The target is a DUF5648 domain-containing protein from Enterococcus, and the sequence used here may represent just one of its domains.

Target sequence: MNKSKFIKAALLAGMGVASFSVASEAADAAMLYRAYNPNTGEHLYTANYNEIPFVVKAGWRDEALAWEVPDTLGIPVYRVFNPNNGGDHHYTVNMNEVNMLVDAGWNFEGIAWNSGGGTPVHRLYNPNAKTGTHHLTINGDEKDILVKAGWKYEGVAMYSGPDAAVLAEQ

Starting binder, a 66-residue minibinder: QRRRKKLFILRTDGARRLNPDEIEATGTLFDADGDVVAIVTEVLSATATLREIRAGLIEKALEVLQ

The two are predicted to dock like this:
Amino acid sequence: MNKSKFIKAALLAGMGVASFSVASEAADAAMLYRAYNPNTGEHLYTANYNEIPFVVKAGWRDEALAWEVPDTLGIPVYRVFNPNNGGDHHYTVNMNEVNMLVDAGWNFEGIAWNSGGGTPVHRLYNPNAKTGTHHLTINGDEKDILVKAGWKYEGVAMYSGPDAAVLAEQ
Amino acid sequence: QRRRKKLFILRTDGARRLNPDEIEATGTLFDADGDVVAIVTEVLSATATLREIRAGLIEKALEVLQ
Repeated sequence: MNKSKFIKAALLAGMGVASFSVASEAADAAMLYRAYNPNTGEHLYTANYNEIPFVVKAGWRDEALAWEVPDTLGIPVYRVFNPNNGGDHHYTVNMNEVNMLVDAGWNFEGIAWNSGGGTPVHRLYNPNAKTGTHHLTINGDEKDILVKAGWKYEGVAMYSGPDAAVLAEQ
Repeated sequence: QRRRKKLFILRTDGARRLNPDEIEATGTLFDADGDVVAIVTEVLSATATLREIRAGLIEKALEVLQ
């Protein structure tokens, strides 16, 4: 470390300039990946990265990180698939909803990821669509925009993982 | 006369793909009262891990706070 840089840094700290550092970081979490099918309007959400290259080869767009999810512990989020009209996925923590969809002909695909104790994930339903009928978002402004556009707000469906960090003045 | 030290919370909001090789990660910085202080972004490799995404957003948040 150059002595001149050290002297300048120490002088600025001595003049009462506030500084911040990481006080804590979140517990272990995983990425929830998102992909978008421009032909159907469907978003696929998955914690299994292996699904992303597969759907990209089929013409979907890789949309990177949707939100963080808990690594191992949490309330299971179930995935159900409707193979009709080019396909559609549904995600829910509610096993009664899974059972209703299976009775209606959807295929149960098991646990997709875990819901955490973090940011609310809003669910919206498009009554005017045959596919891509549901949207999940942690962005409350996006929820409000979609409601204005005629989507029905279905409430908080699940929660993201913990916040990334606490930053503190030194 | 000492003033109270400030705390901020950083939330990872997600990332979007800019091109085949890069993503743009976004985070929201909140003060202790829950008010938004800043929206921060970091461009990262498309292969960035969650640790790298968090680290990039933390770096940007610390820059905003200085």

The site includes a strand near the target's C-terminus (A164 to E169), a hydrophobic stretch around F20 and V22, and a surface formed by A29 to M31 and D62 to E68. The starting binder lays its first strand alongside the C-terminal strand and rests its helix on the neighboring side chains. All structures and outcomes here are computed, so each verdict reflects a prediction about the interface and has no experiment behind it. Each round is compared with the baseline, the best design up to that point.

The first round makes F8I and A48I in the binder, and is predicted to weaken binding greatly. F8 lies against target F20 and shares a backbone hydrogen bond with L167, while loop residue A48 only grazes M31. The variant cannot be placed reliably, so its contacts offer no explanation, and neither substitution is kept.

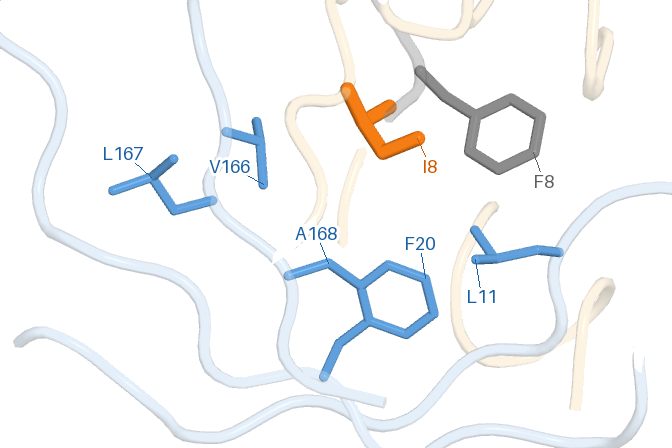
Close-up of F8I near target F20, V166, L167 and A168, with the old side chain in gray, the new one in orange and target residues in blue. The close-ups each come from a single predicted structure, whose polar contacts are dashed; the text goes by what most predictions agree on, which may be fewer bonds.

Round two combines K6L, I9T, A15G and R51Q, which together are predicted to strengthen binding. The binder shifts along the target strand: the backbone partner of binder position 6 changes from E169 to A168, that of F8 changes from L167 to V166, and R4 gains a backbone bond to Q170. Binder T9 and G15 keep their predecessors' contacts with target D163 and L65, and position 51 stays free of lasting contact. The new strand pairing may underlie the gain, though no single substitution can be credited. All four enter the baseline.

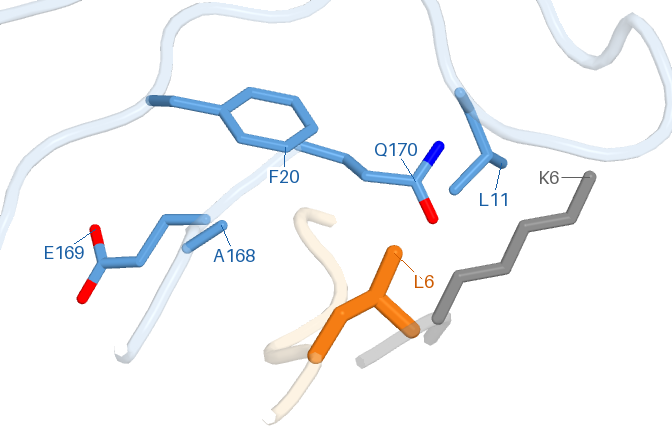
Close-up of K6L with target A168, E169 and Q170.

With K5R, L6R and T12F, round three is predicted to weaken binding sharply. Binder R5 forms a salt bridge with target E169, and R6 reaches Q170. F12 adds contacts with target L65 and W67 but lacks the hydroxyl through which T12 bonds to E68. The pose moves, and helix residues I53, R54 and I58 lose their contacts with target L65, A164 and V166, respectively. The bulky ring may be displacing the helix. The baseline stands.

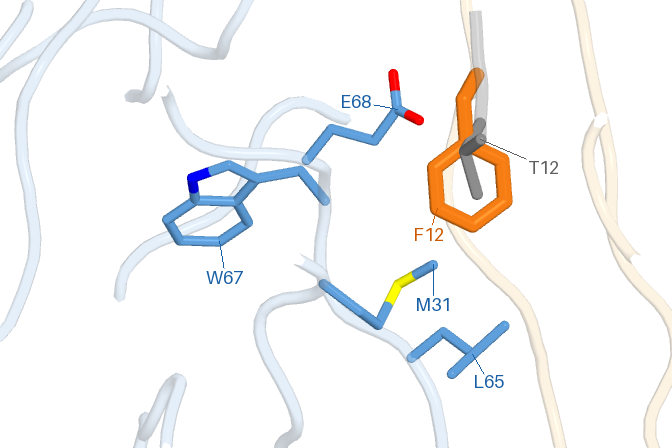
Close-up of T12F with target M31, L65, W67 and E68.

Round four introduces L7I, F8P, L50F and E63I, and predicted binding is much weaker. No dependable complex emerges. In the baseline, binder L7 touches target L167, L50 sits against A29, A30 and E68, and E63 has no regular partner. F8P is a reasonable suspect, since proline has no amide hydrogen and fits poorly in a strand that pairs with target V166. The set is discarded.

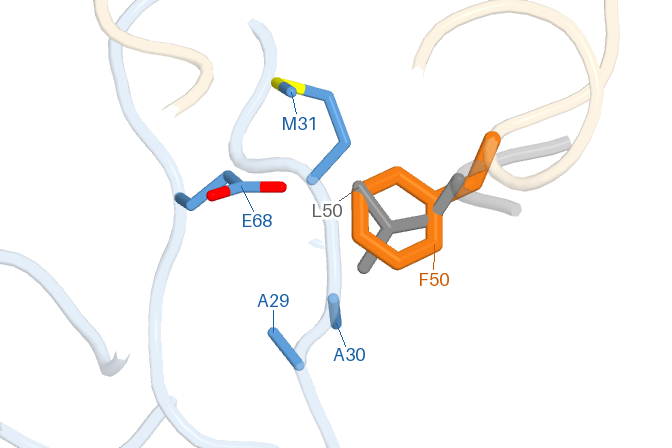
Close-up of L50F with target A29, A30, M31 and E68.

F8M and R11K, in round five, are also predicted to weaken binding greatly. Binder M8 keeps the backbone bond to target V166 and touches that residue, but gives up the ring's contacts with L12 and A168. K11 remains against target D163 without the arginine's hydrogen bond to T119. Both changes look conservative, yet a flat ring and a long, branched hydrogen bond donor may be hard to replace here. Neither is retained.

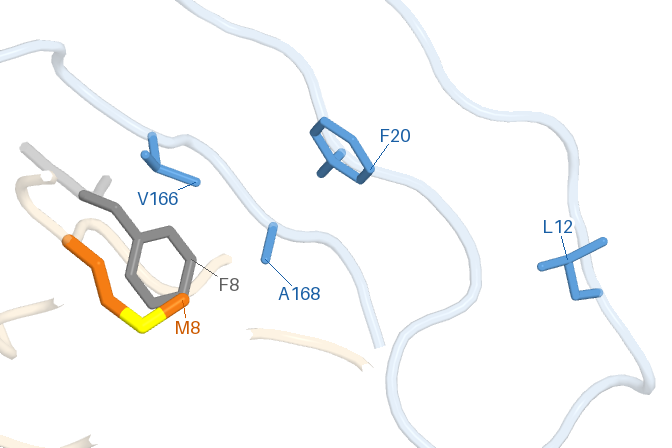
Close-up of F8M with target L12, F20, V166 and A168.

Round six pairs Q51R with I58A and is predicted to strengthen binding. The restored R51 still has no persistent partner. Binder I58 touches target V22 and V166, whereas A58 touches F20 and V166. Along the same helix, R54 gains contact with target V22, E59 with F20, and L62 with A168. A smaller side chain plausibly lets the helix settle closer to this hydrophobic surface, although the two substitutions are not separated. Both join the baseline.

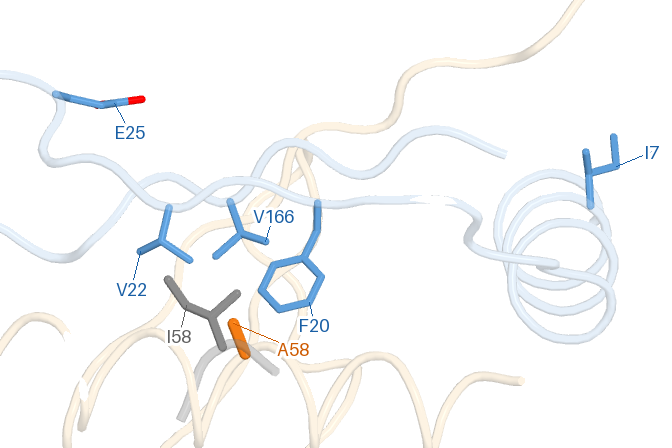
Close-up of I58A with target F20, V22 and V166.

A large predicted weakening of binding follows D13H, R16E, L50Y and L62F in round seven. Binder positions 13 and 16 only skim the target before and after, and Y50 keeps the leucine's partners. F62 adds target V17 and V166 to F20 and A168, and R11 gains a salt bridge with D163. However, binder A58 loses V166 and I23 loses target L65. The larger rings may crowd the interface, but the contacts do not clearly account for the drop. The baseline is unchanged.

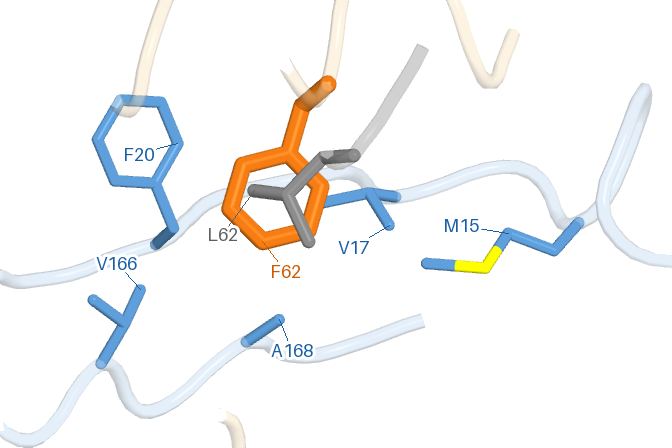
Close-up of L62F with target V17, F20, V166 and A168.

Round eight tests R4Y, R11V and R54P, which are predicted to weaken binding severely. The variant has no trustworthy placement. Each lost arginine has a role in the baseline: R4 pairs with the backbone of target Q170, R11 bonds to T119, and R54 forms a salt bridge with E68 and a hydrogen bond to the P162 backbone. Proline can do neither of R54's jobs and probably disturbs the helix too. None is carried forward.

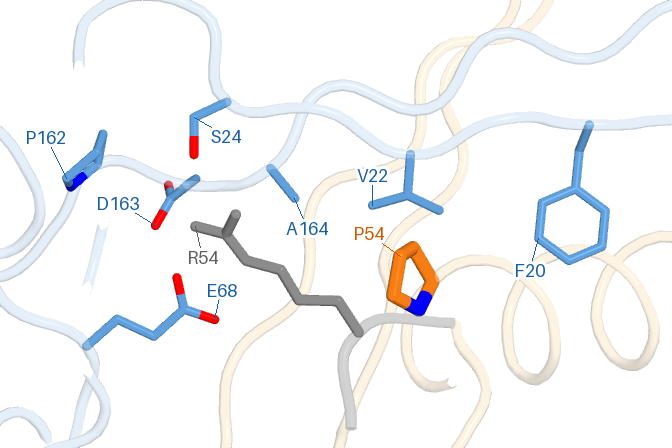
Close-up of R54P, with the variant laid onto the earlier design's pose, near target E68, P162 and A164.

For R11S, D33E and R54K in round nine, the prediction is again far weaker binding, with the binder's position left uncertain. Binder D33 forms a salt bridge with target K8 in the baseline. Glutamate preserves that charge, as lysine does at position 54, but both alter the geometry, and serine at position 11 is much shorter than arginine. Reach and shape may therefore matter as well as charge. The variant is set aside.

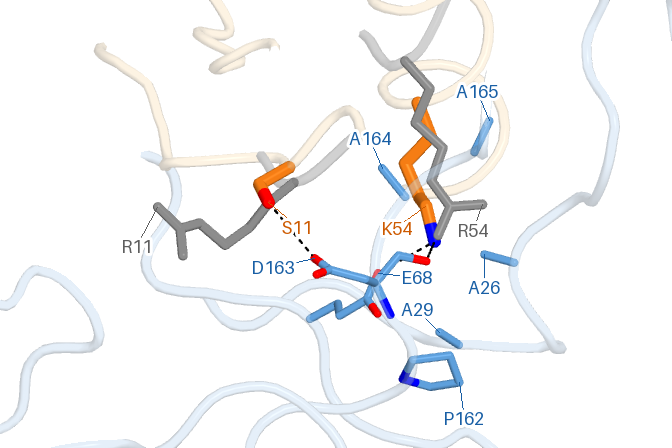
Close-up of R54K and R11S with target E68, P162, D163 and A164.

Round ten brings P20E, E42K and A55Q, a combination predicted to strengthen binding. Binder positions 20 and 42 stay clear of lasting target contact. A55 only brushes target F20 and V22, whereas the longer Q55 lies against the F20 ring, and binder R17 gains a hydrogen bond to target Y49. Fuller coverage of F20 is a plausible benefit, though indirect effects of the other two changes cannot be excluded. All three pass into the baseline.

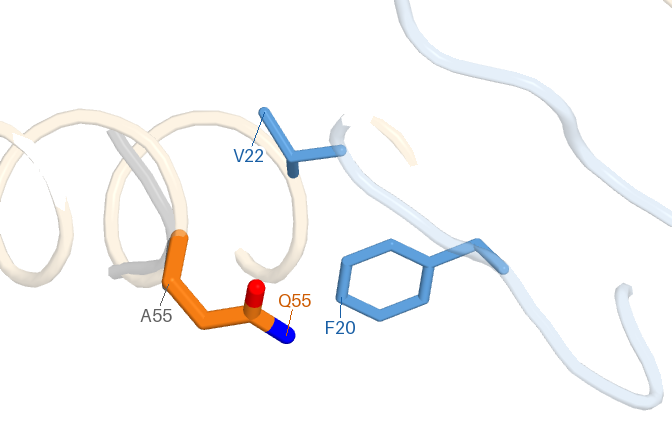
Close-up of A55Q with target F20 and V22.

In round eleven, L6K and D13G are predicted to weaken binding markedly. Binder K6 keeps the backbone bond to target A168 but loses the leucine's contact with Q170. With glycine at position 13, the backbone bond to target L65 passes from binder G15 to G14, suggesting a rearranged or looser strand. R11 gains a salt bridge with target D163, while D33 loses its own with K8. The baseline is retained.

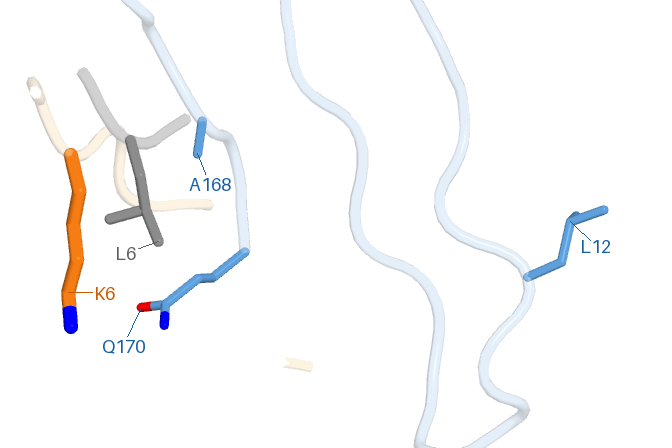
Close-up of L6K with target L12, A168 and Q170.

L6V, F8M, D35N and L65Q make up round twelve and are predicted to weaken binding. Binder V6 and M8 preserve the strand's backbone bonds but lose side-chain contact with target Q170 and A168, respectively. Polar Q65 gives up the leucine's contact with target L12 and its backbone bond to A13. N35 loses a faint touch on target K5, and the bridge from binder D33 to target K8 disappears. The cost seems spread over several positions, and nothing is kept.

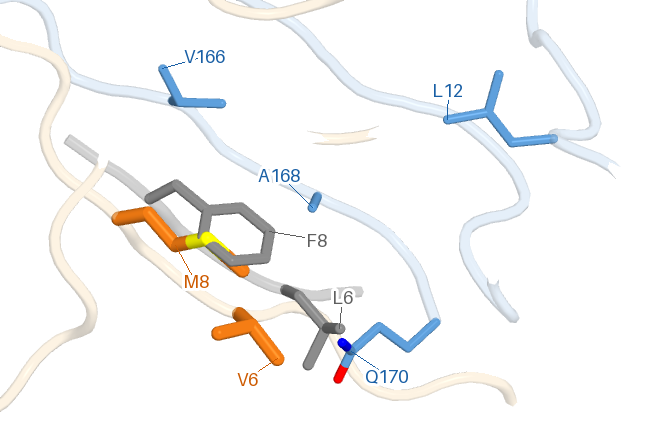
Close-up of L6V and F8M with target L12, V166, A168 and Q170.

Round thirteen, with L7R, F8Y and L62R, is predicted to weaken binding substantially. Binder R7 now leans on target L167, and Y8 holds the phenylalanine's contacts. R62 touches target V166 and bonds to the L167 backbone, but abandons V17, F20 and A168. Binder Q55 and A58 also lose F20. A charged side chain probably suits this hydrophobic patch poorly and draws the helix away from it. The baseline stays.

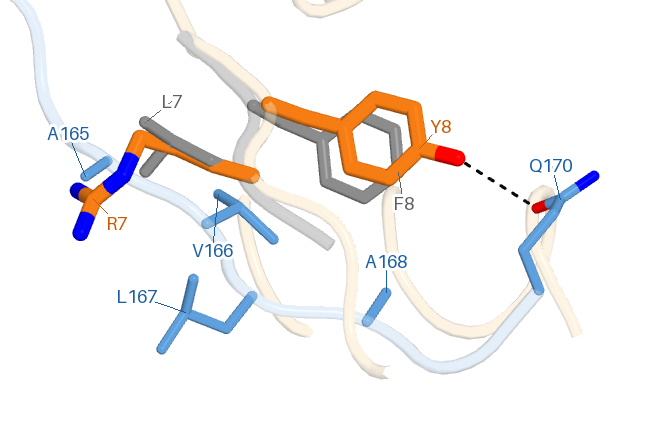
Close-up of F8Y and L7R, with the old binder laid onto the new pose, near target V166, L167 and A168.

Much weaker binding is predicted for K5R, F8Y and T12F in round fourteen. Binder R5 again bridges to target E169, and Y8 keeps the contacts of F8. F12 again trades the hydrogen bond to target E68 for contact with L65 and W67, and binder I53 again loses target L65. The bonds from binder R17 to target Y49 and from D33 to K8 also go. The repeated pattern casts suspicion on T12F, but K5R accompanies it both times. These substitutions are dropped.

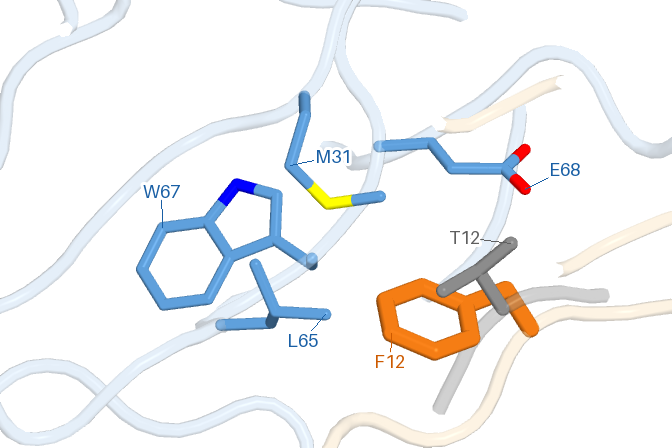
Close-up of T12F with target M31, L65, W67 and E68.

Round fifteen applies I53M and Q55V to the helix and is predicted to weaken binding greatly. In the baseline, binder I53 rests against target L65 and Q55 against F20. Methionine is more flexible than isoleucine, and valine is shorter than glutamine and less suited to a helix. Without a reliable model of the complex, these remain only possible causes, and the baseline holds.

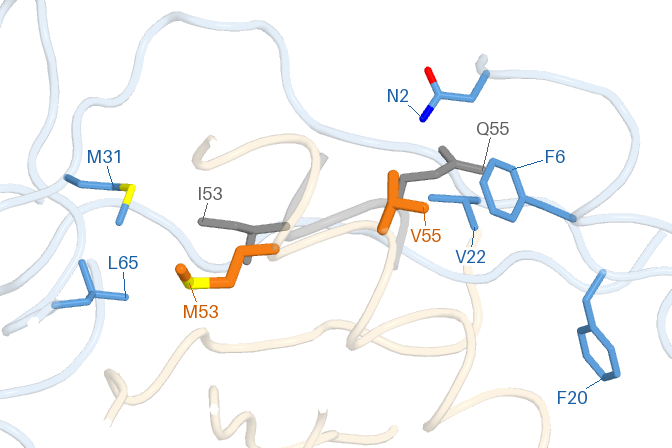
Close-up of I53M and Q55V with target F20, V22, M31 and L65.

R54H and L65D, in round sixteen, produce a large predicted weakening of binding. Binder H54 hydrogen bonds to target E68 but loses the salt bridge and the bond to P162, consistent with a shorter, mostly neutral side chain. D65 loses target L12 and A13. The pose shifts, with binder K5 replacing L6 as the backbone partner of target A168, and R4 losing its bond to Q170. Neither substitution is adopted.

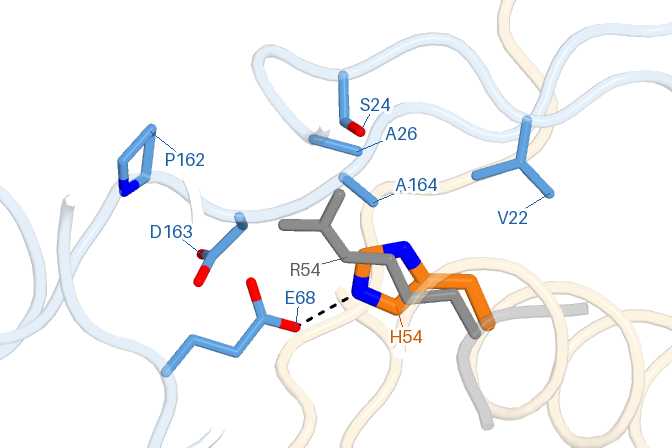
Close-up of R54H with target V22, E68, P162 and A164.

The best design overall is the one from round ten. It carries K6L, I9T, A15G, P20E, E42K, A55Q and I58A, has a confidently modelled interface, and is predicted to bind far more strongly than the start.

Final binder: QRRRKLLFTLRTDGGRRLNEDEIEATGTLFDADGDVVAIVTKVLSATATLREIRQGLAEKALEVLQ

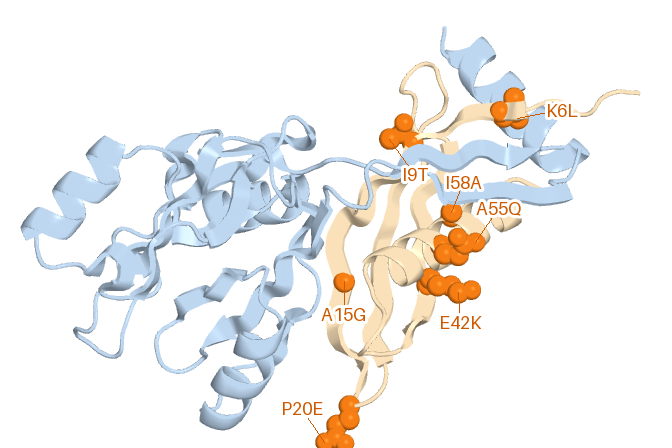
The whole final complex, with the target in pale blue, the binder in pale orange and side chains that differ from the start as orange spheres.

Because every round changes several residues, preferences at single positions are inferences. The predictions favor a binder strand whose positions 4, 6, 8 and 10 pair with the backbone of target Q170, A168, V166 and A164, with leucine at 6 and phenylalanine at 8. They favor arginine at binder position 11 to reach target T119, and threonine at 12 and arginine at 54 to engage E68. On the helix, they favor small alanine at 58, glutamine at 55 and leucine at 62 around target F20, with aliphatic residues at 50, 53 and 65. The changes to avoid are proline in the pairing strand or helix, bulky rings at 12, 50 or 62, polar or charged residues at 62 and 65, and shorter substitutes for R11 or R54. An added salt bridge or ring contact is not enough in these predictions when the surrounding contacts are lost.